Shaping an antibody Fv against a YtxH domain-containing protein

A helical surface crowded with charge is awkward to grip. Its long, flexible side chains are comfortable in water, and a binder must repay the cost of burying them. The site on this YtxH domain-containing protein is such a surface, with glutamates and aspartates lying among lysines and an arginine.

The target sequence: MGKFNKGVVLGGVLGAALVWLNTTTKGKEYRSKLVDHAAEVYERVKQEVQESGAMEKMNRNKYVALVKKTVDKYAIENDMAQNVKNMLVRLLSSQWTTFKKEIKK

The starting Fv: VH: QVQLQQSAAELARPGASVKMSCKASGYTLLIGKLHWIKQRPGQGLEWIGYIRILSGWAEYNQKFRDKTTLTADKSSSTAYMQLSSLTSEDSAVYYCARLAYYKGGKDYWGQGTLVTVSA VL: QAVVTQESALTTSPGETVTLTCRSSTGAITTSSLVNWVQEKPDHLFTGLIGGMSHRMPGVPARFSGSLIGDKAALTITGAQTEDEAIYFCALLHSGRVVFGGGTKLTVL

The two are predicted to dock like this:
């Protein structure tokens, strides 16, 4: 099933972030784009770890480093403002526990 | 099955409008940019623009800004492109495509929608 | 507006190595540039080969590789086969926007 549900992990923590974004004018302006960006970056990180076979060596620090690296490249691809880039890094870096569960079983 | 399925060929008169669709089957195709691409007979590829189905956010090549309208219906996982004020120069095959430029990604191309504009 | 230039036609023979190039009018293509390569076969059959300069897509034969040569992107076919006769487009991706090259018609004789 290729629906948004496979990124549902993002929905949980993104849900909390979206509540915060909906309470500010600036946050509302970025809300729909942020969801798209977060889902796309998360899937890239997951695919890279799966393709490289690095799952058993993955820890929080390596995950956060990979998130930062992936967001840097993604930001160039999407001409992304620094504040949106920073939000993506922060949001995705906090997903280590959920990411770990997904790549193991 | 992960795929992009486009609507059937269109025959139209000059000055009319046509609206074609591109249905994204599979979660991978719902996220990211869905590109629209034009190919006239015997010519190369021209990028029209893209749309993100989930947000409806679209970007256009300036050349096509006044010719095309990109929309999406996320509940049916379908993107649409409308061509307006048709001329013979709009006769072409139009593709939707997901282009992957990251490690592990794969391209997906729709089968194309032929638009023929004749008097 | 960037113009992306490719050889209009190239001829090779089965078993030979051929390199197609892709050049941008707006400056040098670098290691950070996003360049895709797409193959078009008869009846408008498009197959993505290379993404992001050098990432070979799943299912694409190993004889296809992408690289940077000087200031141009390159698609190399090592040991060309008759079924590789096709039109090859490069695409330069920047800020979500795409510019296609004019395509290279590869003939394998």
């Amino acid at each position: 099933m290729g629906k948004f549900n496979k990124g549902v992990v993002l929905g949980g923590v993104l849900g909390a972030a979206l509540v915060w974004l909906n309470t500010t004018t600036k946050g509302k302006e970025y809300r729909s784009k942020l969801v798209d960006h977060a889902a796309e970056v998360y899937e890239r990180v997951k695919q890279e770890v799966q393709e490289s076979g690095a799952m058993e060596k993955m820890n929080r620090n390596k995950y956060v480093a990979l998130v930062k690296k992936t967001v840097d490249k993604y930001a160039i691809e999407n001409d992304m403002a620094q504040n949106v880039k920073n939000m993506l890094v922060r949001l995705l870096s906090s997903q280590w526990t959920t990411f770990k569960k997904e790549i193991k079983k | 099955q992960v795929q992009l399925q486009q609507s059937a060929a269109e025959l139209a008169r000059p000055g009319a409008s046509v609206k074609m669709s591109c249905k994204a089957s599979g979660y991978t195709l719902l996220i990211g940019k869905l590109h629209w691409i034009k190919q006239r007979p015997g010519q190369g590829l021209e990028w029209i623009g893209y749309i993100r189905i989930l947000s409806g956010w679209a970007e256009y090549n300036q050349k096509f800004r006044d010719k095309t309208t990109l929309t999406a219906d996320k509940s049916s996982s379908t993107a649409y492109m409308q061509l307006s004020s048709l001329t013979s120069e709009d006769s072409a095959v139009y593709y939707c495509a997901r282009l992957a430029y990251y490690k592990g990604g794969k391209d997906y191309w729709g089968q194309g929608t032929l638009v023929t504009v004749s008097a | 507006q960037a113009v992306v230039t490719q050889e209009s036609a190239l001829t090779t023979s089965p078993g030979e190595t051929v390199t197609l190039t892709c050049r941008s009018s707006t400056g040098a293509i670098t290691t950070s540039s996003l360049v895709n390569w797409v193959q078009e076969k008869p009846d408008h059959l498009f197959t993505g080969l290379i993404g992001g300069m050098s990432h070979r897509m799943p299912g694409v034969p190993a004889r296809f590789s992408g690289s940077l040569i000087g200031d141009k992107a390159a698609l190399t076919i090592t040991g060309a086969q008759t079924e590789d006769e096709a039109i090859y487009f490069c695409a330069l991706l920047h800020s979500g926007r795409v510019v296609f090259g004019g395509g290279t018609k590869l003939t394998v004789l």

All structures and binding effects here are computed, not measured. Numbering runs sequentially along each chain. Binder residues are marked VH or VL, and unmarked residues belong to the target.

At the start, VH R52 forms a salt bridge with E40, VH W57 rests against K33 and H37, and VH Y101 and VH Y102 lie on E77 and R44 respectively. CDR-L3 hydrogen-bonds to E77, backbone to backbone. Each step modifies the current lead, meaning the best design so far.

Step 1 modifies the binder through VH Y27M + VH G105S, and its predicted affinity falls. The CDR-H1 tyrosine originally lies against E43, while the CDR-H3 glycine only grazes Q47. The variant cannot be placed reliably on the target, and this step cannot separate the two swaps.

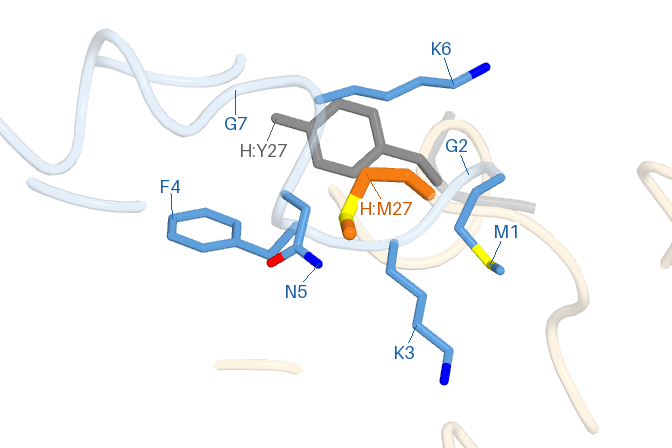
VH Y27M overlaid on the earlier pose near target K3, F4 and N5, with the old side chain gray, the new one orange and target residues blue. Dashes in these pictures mark polar contacts in a single prediction; only those that persist from model to model count as bonds in the text.

In step 2, VH Y102L, compared with the current lead, is predicted to reduce affinity sharply. Tyrosine packs against R44, whereas leucine yields no trustworthy complex. An aromatic face plausibly suits arginine's flat, charged group better than a branched aliphatic chain does.

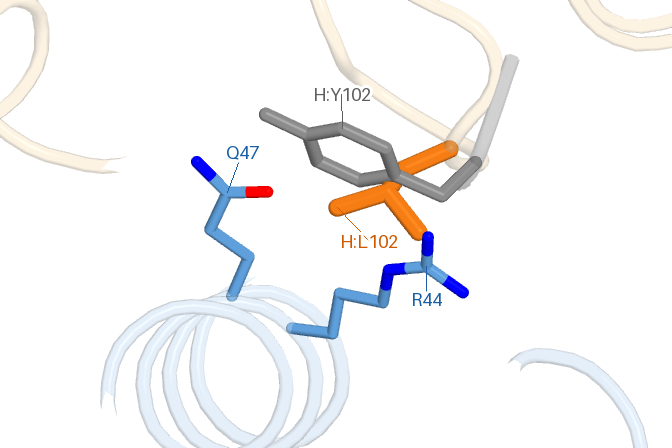
VH Y102L with target R44 and Q47.

For this binder, step 3's VH Y102K greatly hinders modelled binding. Again no dependable pose emerges. Lysine removes the ring and would put a positive charge beside R44, and either could contribute.

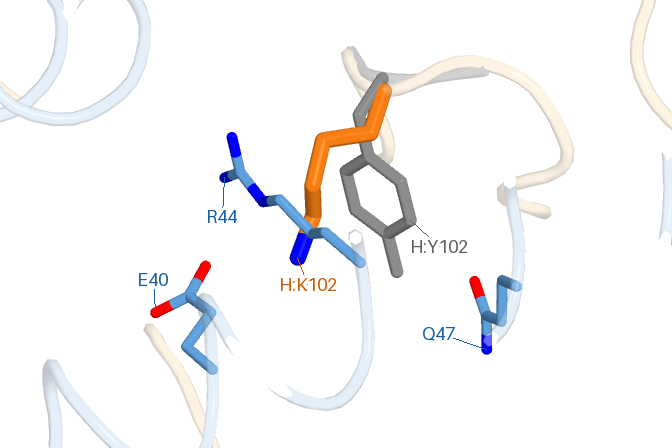
VH Y102K overlaid on the earlier pose, with target E40, R44 and Q47.

In step 4, the VH Y27M variant's affinity is estimated to be lower than the current lead's. This swap is therefore harmful by itself. Lost packing on E43 may be responsible, but the variant's placement is too uncertain to tell.

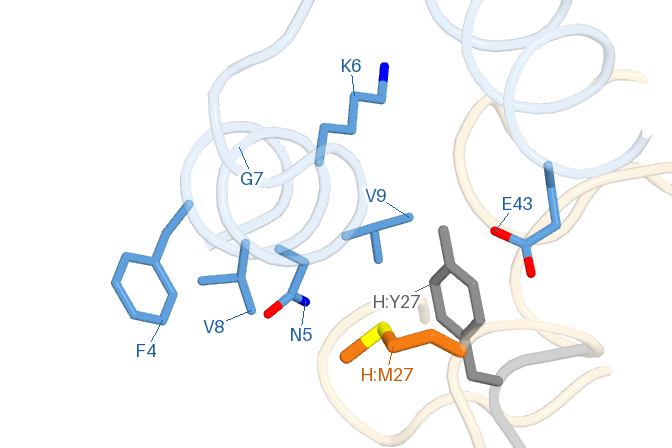
VH Y27M with target F4 through V9 and E43.

In the presence of VH L30I + VH G32I, step 5, computed binding appears diminished. The leucine has no lasting contact, and the glycine just brushes E40. An isoleucine replacing that glycine could crowd CDR-H1, though no reliable structure shows this. The starting design remains the current lead.

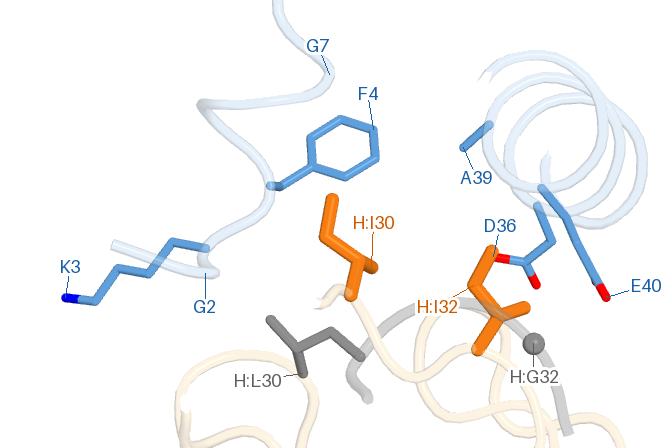
VH L30I + VH G32I overlaid on the earlier pose, near target F4, D36, A39 and E40.

Step 6 concerns VH Y102W + VH G104T: predicted binding improves. Tryptophan packs against K73, where tyrosine had lain on R44. Threonine, like glycine, only skims Q47 and E51, adding a faint touch on E48. The larger ring is a tempting explanation, but the swaps are not separated. Both carry forward.

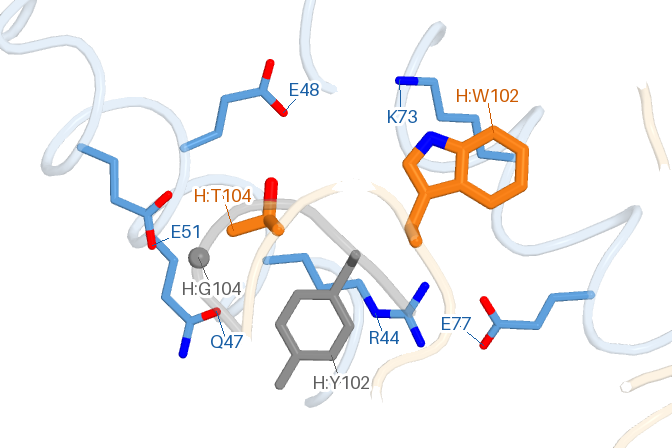
VH Y102W + VH G104T with target R44, Q47, E48, E51 and K73.

Step 7 alters the binder through VL L93A, and its expected affinity rises. Neither side chain holds a target contact, so the effect is probably indirect, perhaps a resettling of neighbouring loops. VH W102 moves from K73 to R44, VH T104 settles against E51, and VL S95 loses its backbone bond to E77. The alanine is kept.

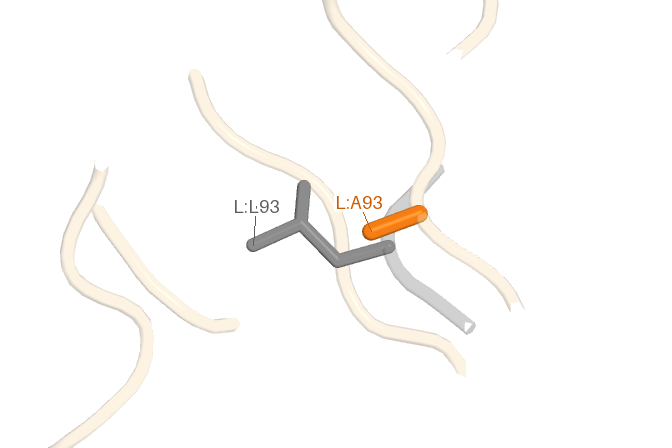
VL L93A, with no target residue close enough to draw.

In step 8, VH T104G + VL G96R is predicted to enhance affinity over the current lead. Arginine keeps the backbone bond to E77, packs against N78, hydrogen-bonds to that residue's backbone and forms a salt bridge with D79. The restored glycine gives up packing on E51. Elsewhere, VH T28 gains a hydrogen bond to Q47, VH K33 a salt bridge with E77, and VH R52 packing against E40. Either swap may contribute, and both join the current lead.

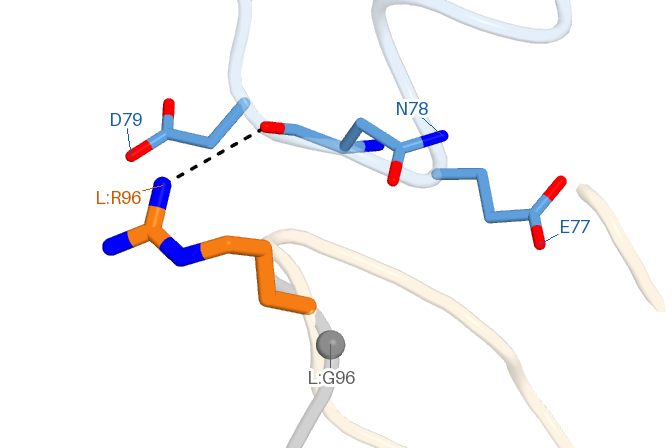
VL G96R with target E77, N78 and D79.

Step 9's VH W102Y + VL H94I hinders this binder's modelled binding. Tyrosine retains tryptophan's contact with R44 and hydrogen bond to Q47, while isoleucine loses histidine's light touch on I76 and E77. VL P58 gains contact with E51, but VH T28 loses Q47, VH R52 stops packing on E40, and VL S95 loses a backbone bond to I76. The cost may lie in these scattered losses, and neither swap is kept.

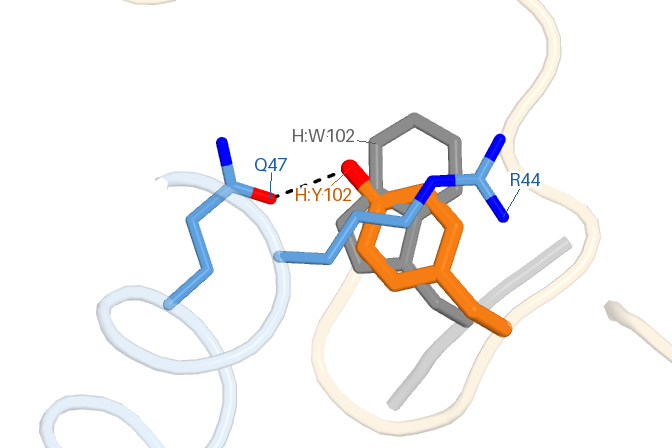
VH W102Y with target R44 and Q47.

In step 10, the affinity of the VH G105S + VL L34Y variant is estimated to fall below the current lead's. Serine, like glycine, hardly reaches Q47. Tyrosine keeps leucine's contacts with K73 and E77 and hydrogen-bonds to R44, but leaves I76. VH K33 pairs with E40 while nearing the like-charged R44. VH R52's packing on E40 and VL R96's bridge to D79 both disappear, so the new polar contacts seem not to repay the rearrangement.

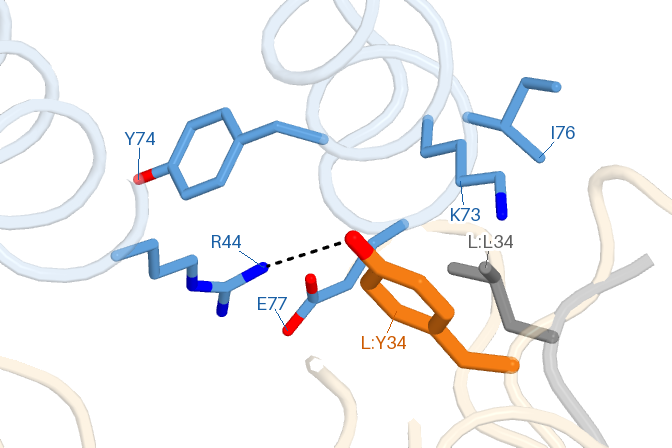
VL L34Y with target R44, K73, Y74, I76 and E77.

With VH I31W + VH G104L present in step 11, computed binding appears greatly diminished. Isoleucine had fitted against E40 and E43, and glycine had skirted Q47 and E51. Both swaps add bulk, which suggests crowding, but there is no credible pose to inspect.

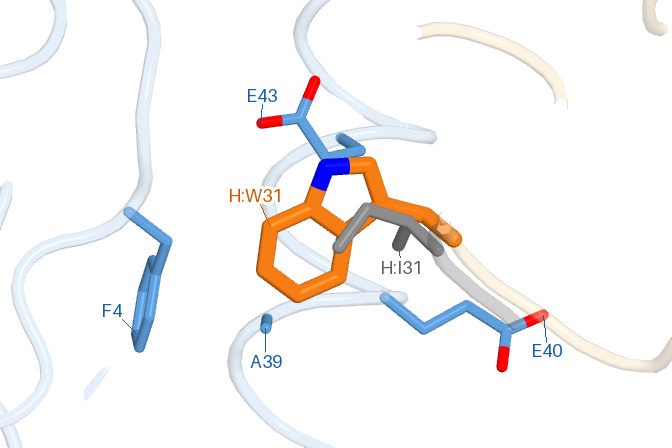
VH I31W with target F4, A39, E40 and E43.

Step 12 concerns VL R96Y: predicted binding holds. Tyrosine preserves the contacts with E77 and N78 and lies against D79 in place of the salt bridge. Covering this stretch thus seems to matter more than carrying a positive charge. The current lead retains arginine.

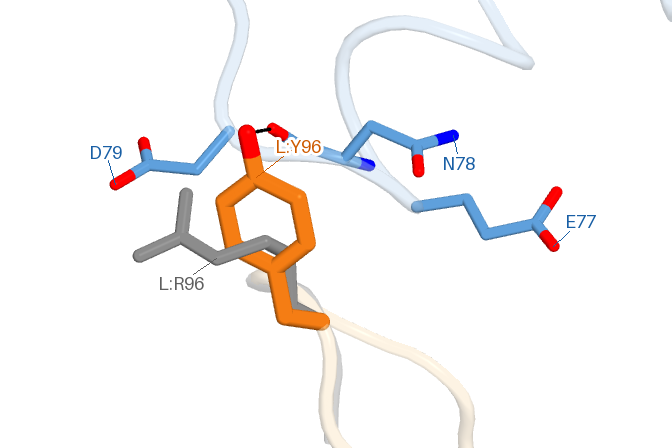
VL R96Y with target E77, N78 and D79.

Step 13 changes the binder through VH G32S + VH G104N, and its predicted affinity drops. Serine remains marginal at E40. Asparagine engages more closely than glycine, packing on E51 and making a backbone hydrogen bond with Q47. Yet the contacts that VH T28, VH K33 and VH R52 gained in step 8 all vanish, apparently a poor exchange.

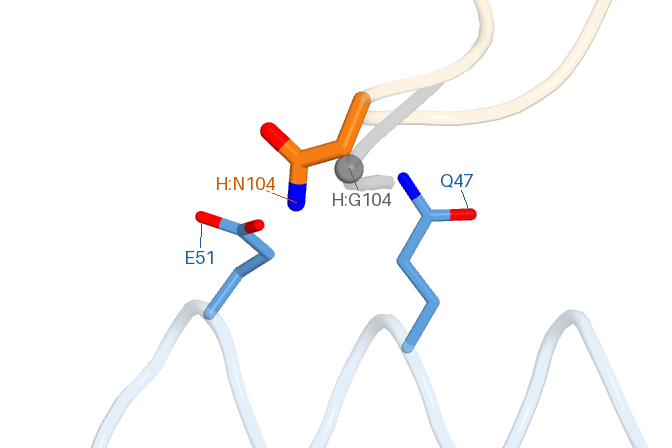
VH G104N with target Q47 and E51.

In step 14, VL G52N is predicted to preserve the current lead's affinity. Where glycine had no stable contact, asparagine hydrogen-bonds to K73, and VL T31 adds a backbone bond to the same lysine. These bonds may merely replace ones made with water. The swap is not adopted.

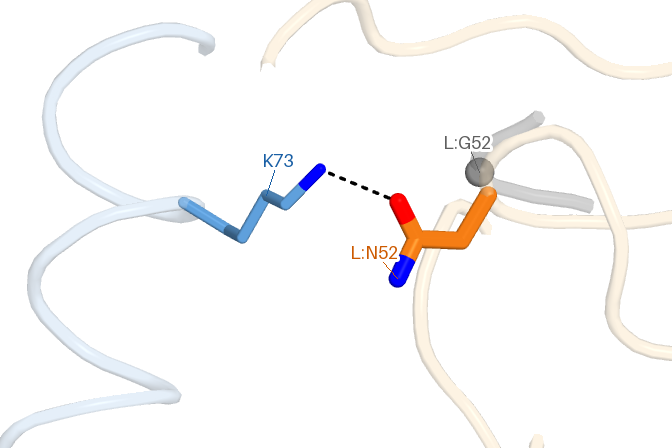
VL G52N with target K73.

For this binder, step 15's VH K103D is computed to be binding-neutral. Both side chains pack against E48. Aspartate adds salt bridges with K69 and K73 but brings its negative charge close to E48, so attraction and repulsion may cancel. Lysine stays.

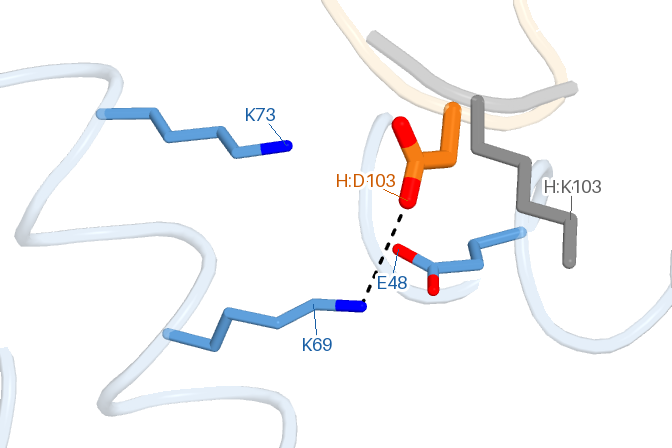
VH K103D with target E48, K69 and K73.

In step 16, the VH Y27A variant's affinity is estimated to be close to the current lead's. Tyrosine now rests on K3 and hydrogen-bonds to the F4 backbone, and alanine loses both contacts. Methionine's earlier penalty may reflect a different setting, though the contacts do not settle this. Tyrosine is retained.

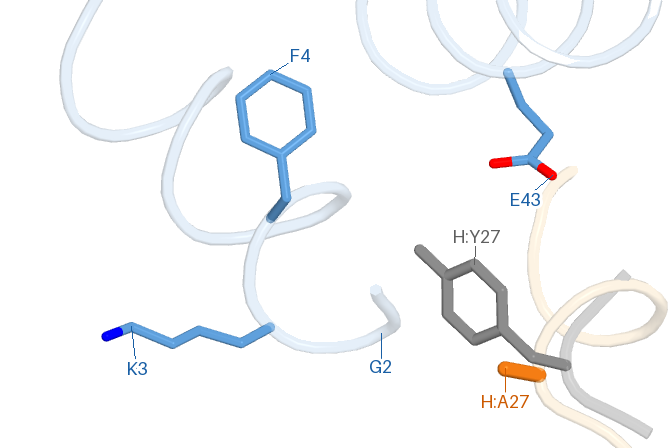
VH Y27A with target G2, K3, F4 and E43.

In the presence of VH G104L, step 17, modelled binding appears diminished. Leucine turns glycine's glancing contacts into packing on Q47, E48 and E51, with a backbone hydrogen bond to Q47. However, the same contacts disappear as in step 13. Here the swap stands alone, suggesting that bulk at this position shifts the wider interface unfavourably.

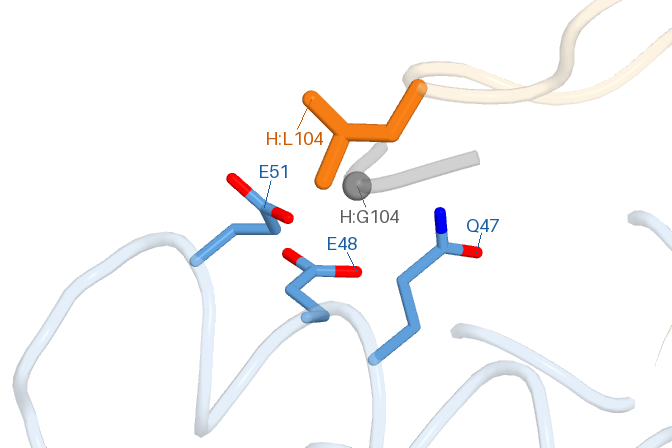
VH G104L with target Q47, E48 and E51.

The best design is the one from step 8, carrying VH Y102W + VL L93A + VL G96R. It is predicted to bind far better than the start, and its interface is modelled with confidence.

Its sequence: VH: QVQLQQSAAELARPGASVKMSCKASGYTLLIGKLHWIKQRPGQGLEWIGYIRILSGWAEYNQKFRDKTTLTADKSSSTAYMQLSSLTSEDSAVYYCARLAYWKGGKDYWGQGTLVTVSA VL: QAVVTQESALTTSPGETVTLTCRSSTGAITTSSLVNWVQEKPDHLFTGLIGGMSHRMPGVPARFSGSLIGDKAALTITGAQTEDEAIYFCALAHSRRVVFGGGTKLTVL

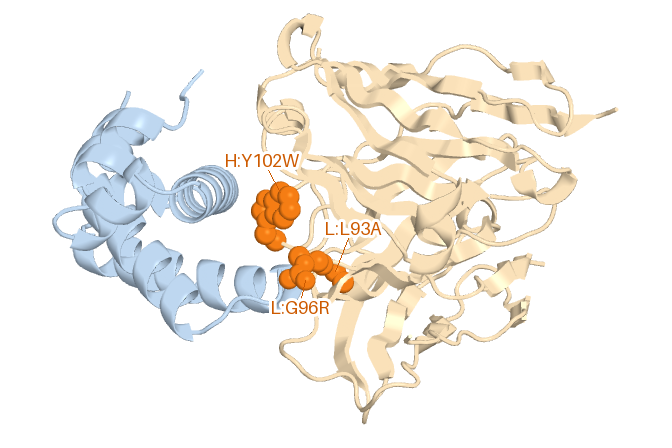
The whole final complex, with the target pale blue, the binder pale orange and side chains that differ from the start as orange spheres.

The predictions favour an aromatic ring at VH 102, beside R44 and Q47, with tryptophan in the best design. They also favour small alanine over leucine at VL 93, and arginine or tyrosine at VL 96 to cover N78 and D79 while the backbone holds E77. Around these, VH R52 and VH K33 supply positive partners for E40 and E77, VH T28 hydrogen-bonds to Q47, and VH I31, VH W57, VH Y101 and VL L34 provide packing, although none of these is tested alone.

The predictions disfavour leucine or lysine at VH 102 and bulk at VH 104, where glycine serves well. Enlarging VH 31, VH 32 or VL 34 is suspect, on the evidence of paired swaps only. Extra polar bonds to K73 bring no clear predicted gain, and a new local contact tends to fare badly when VH R52 loses its packing against E40.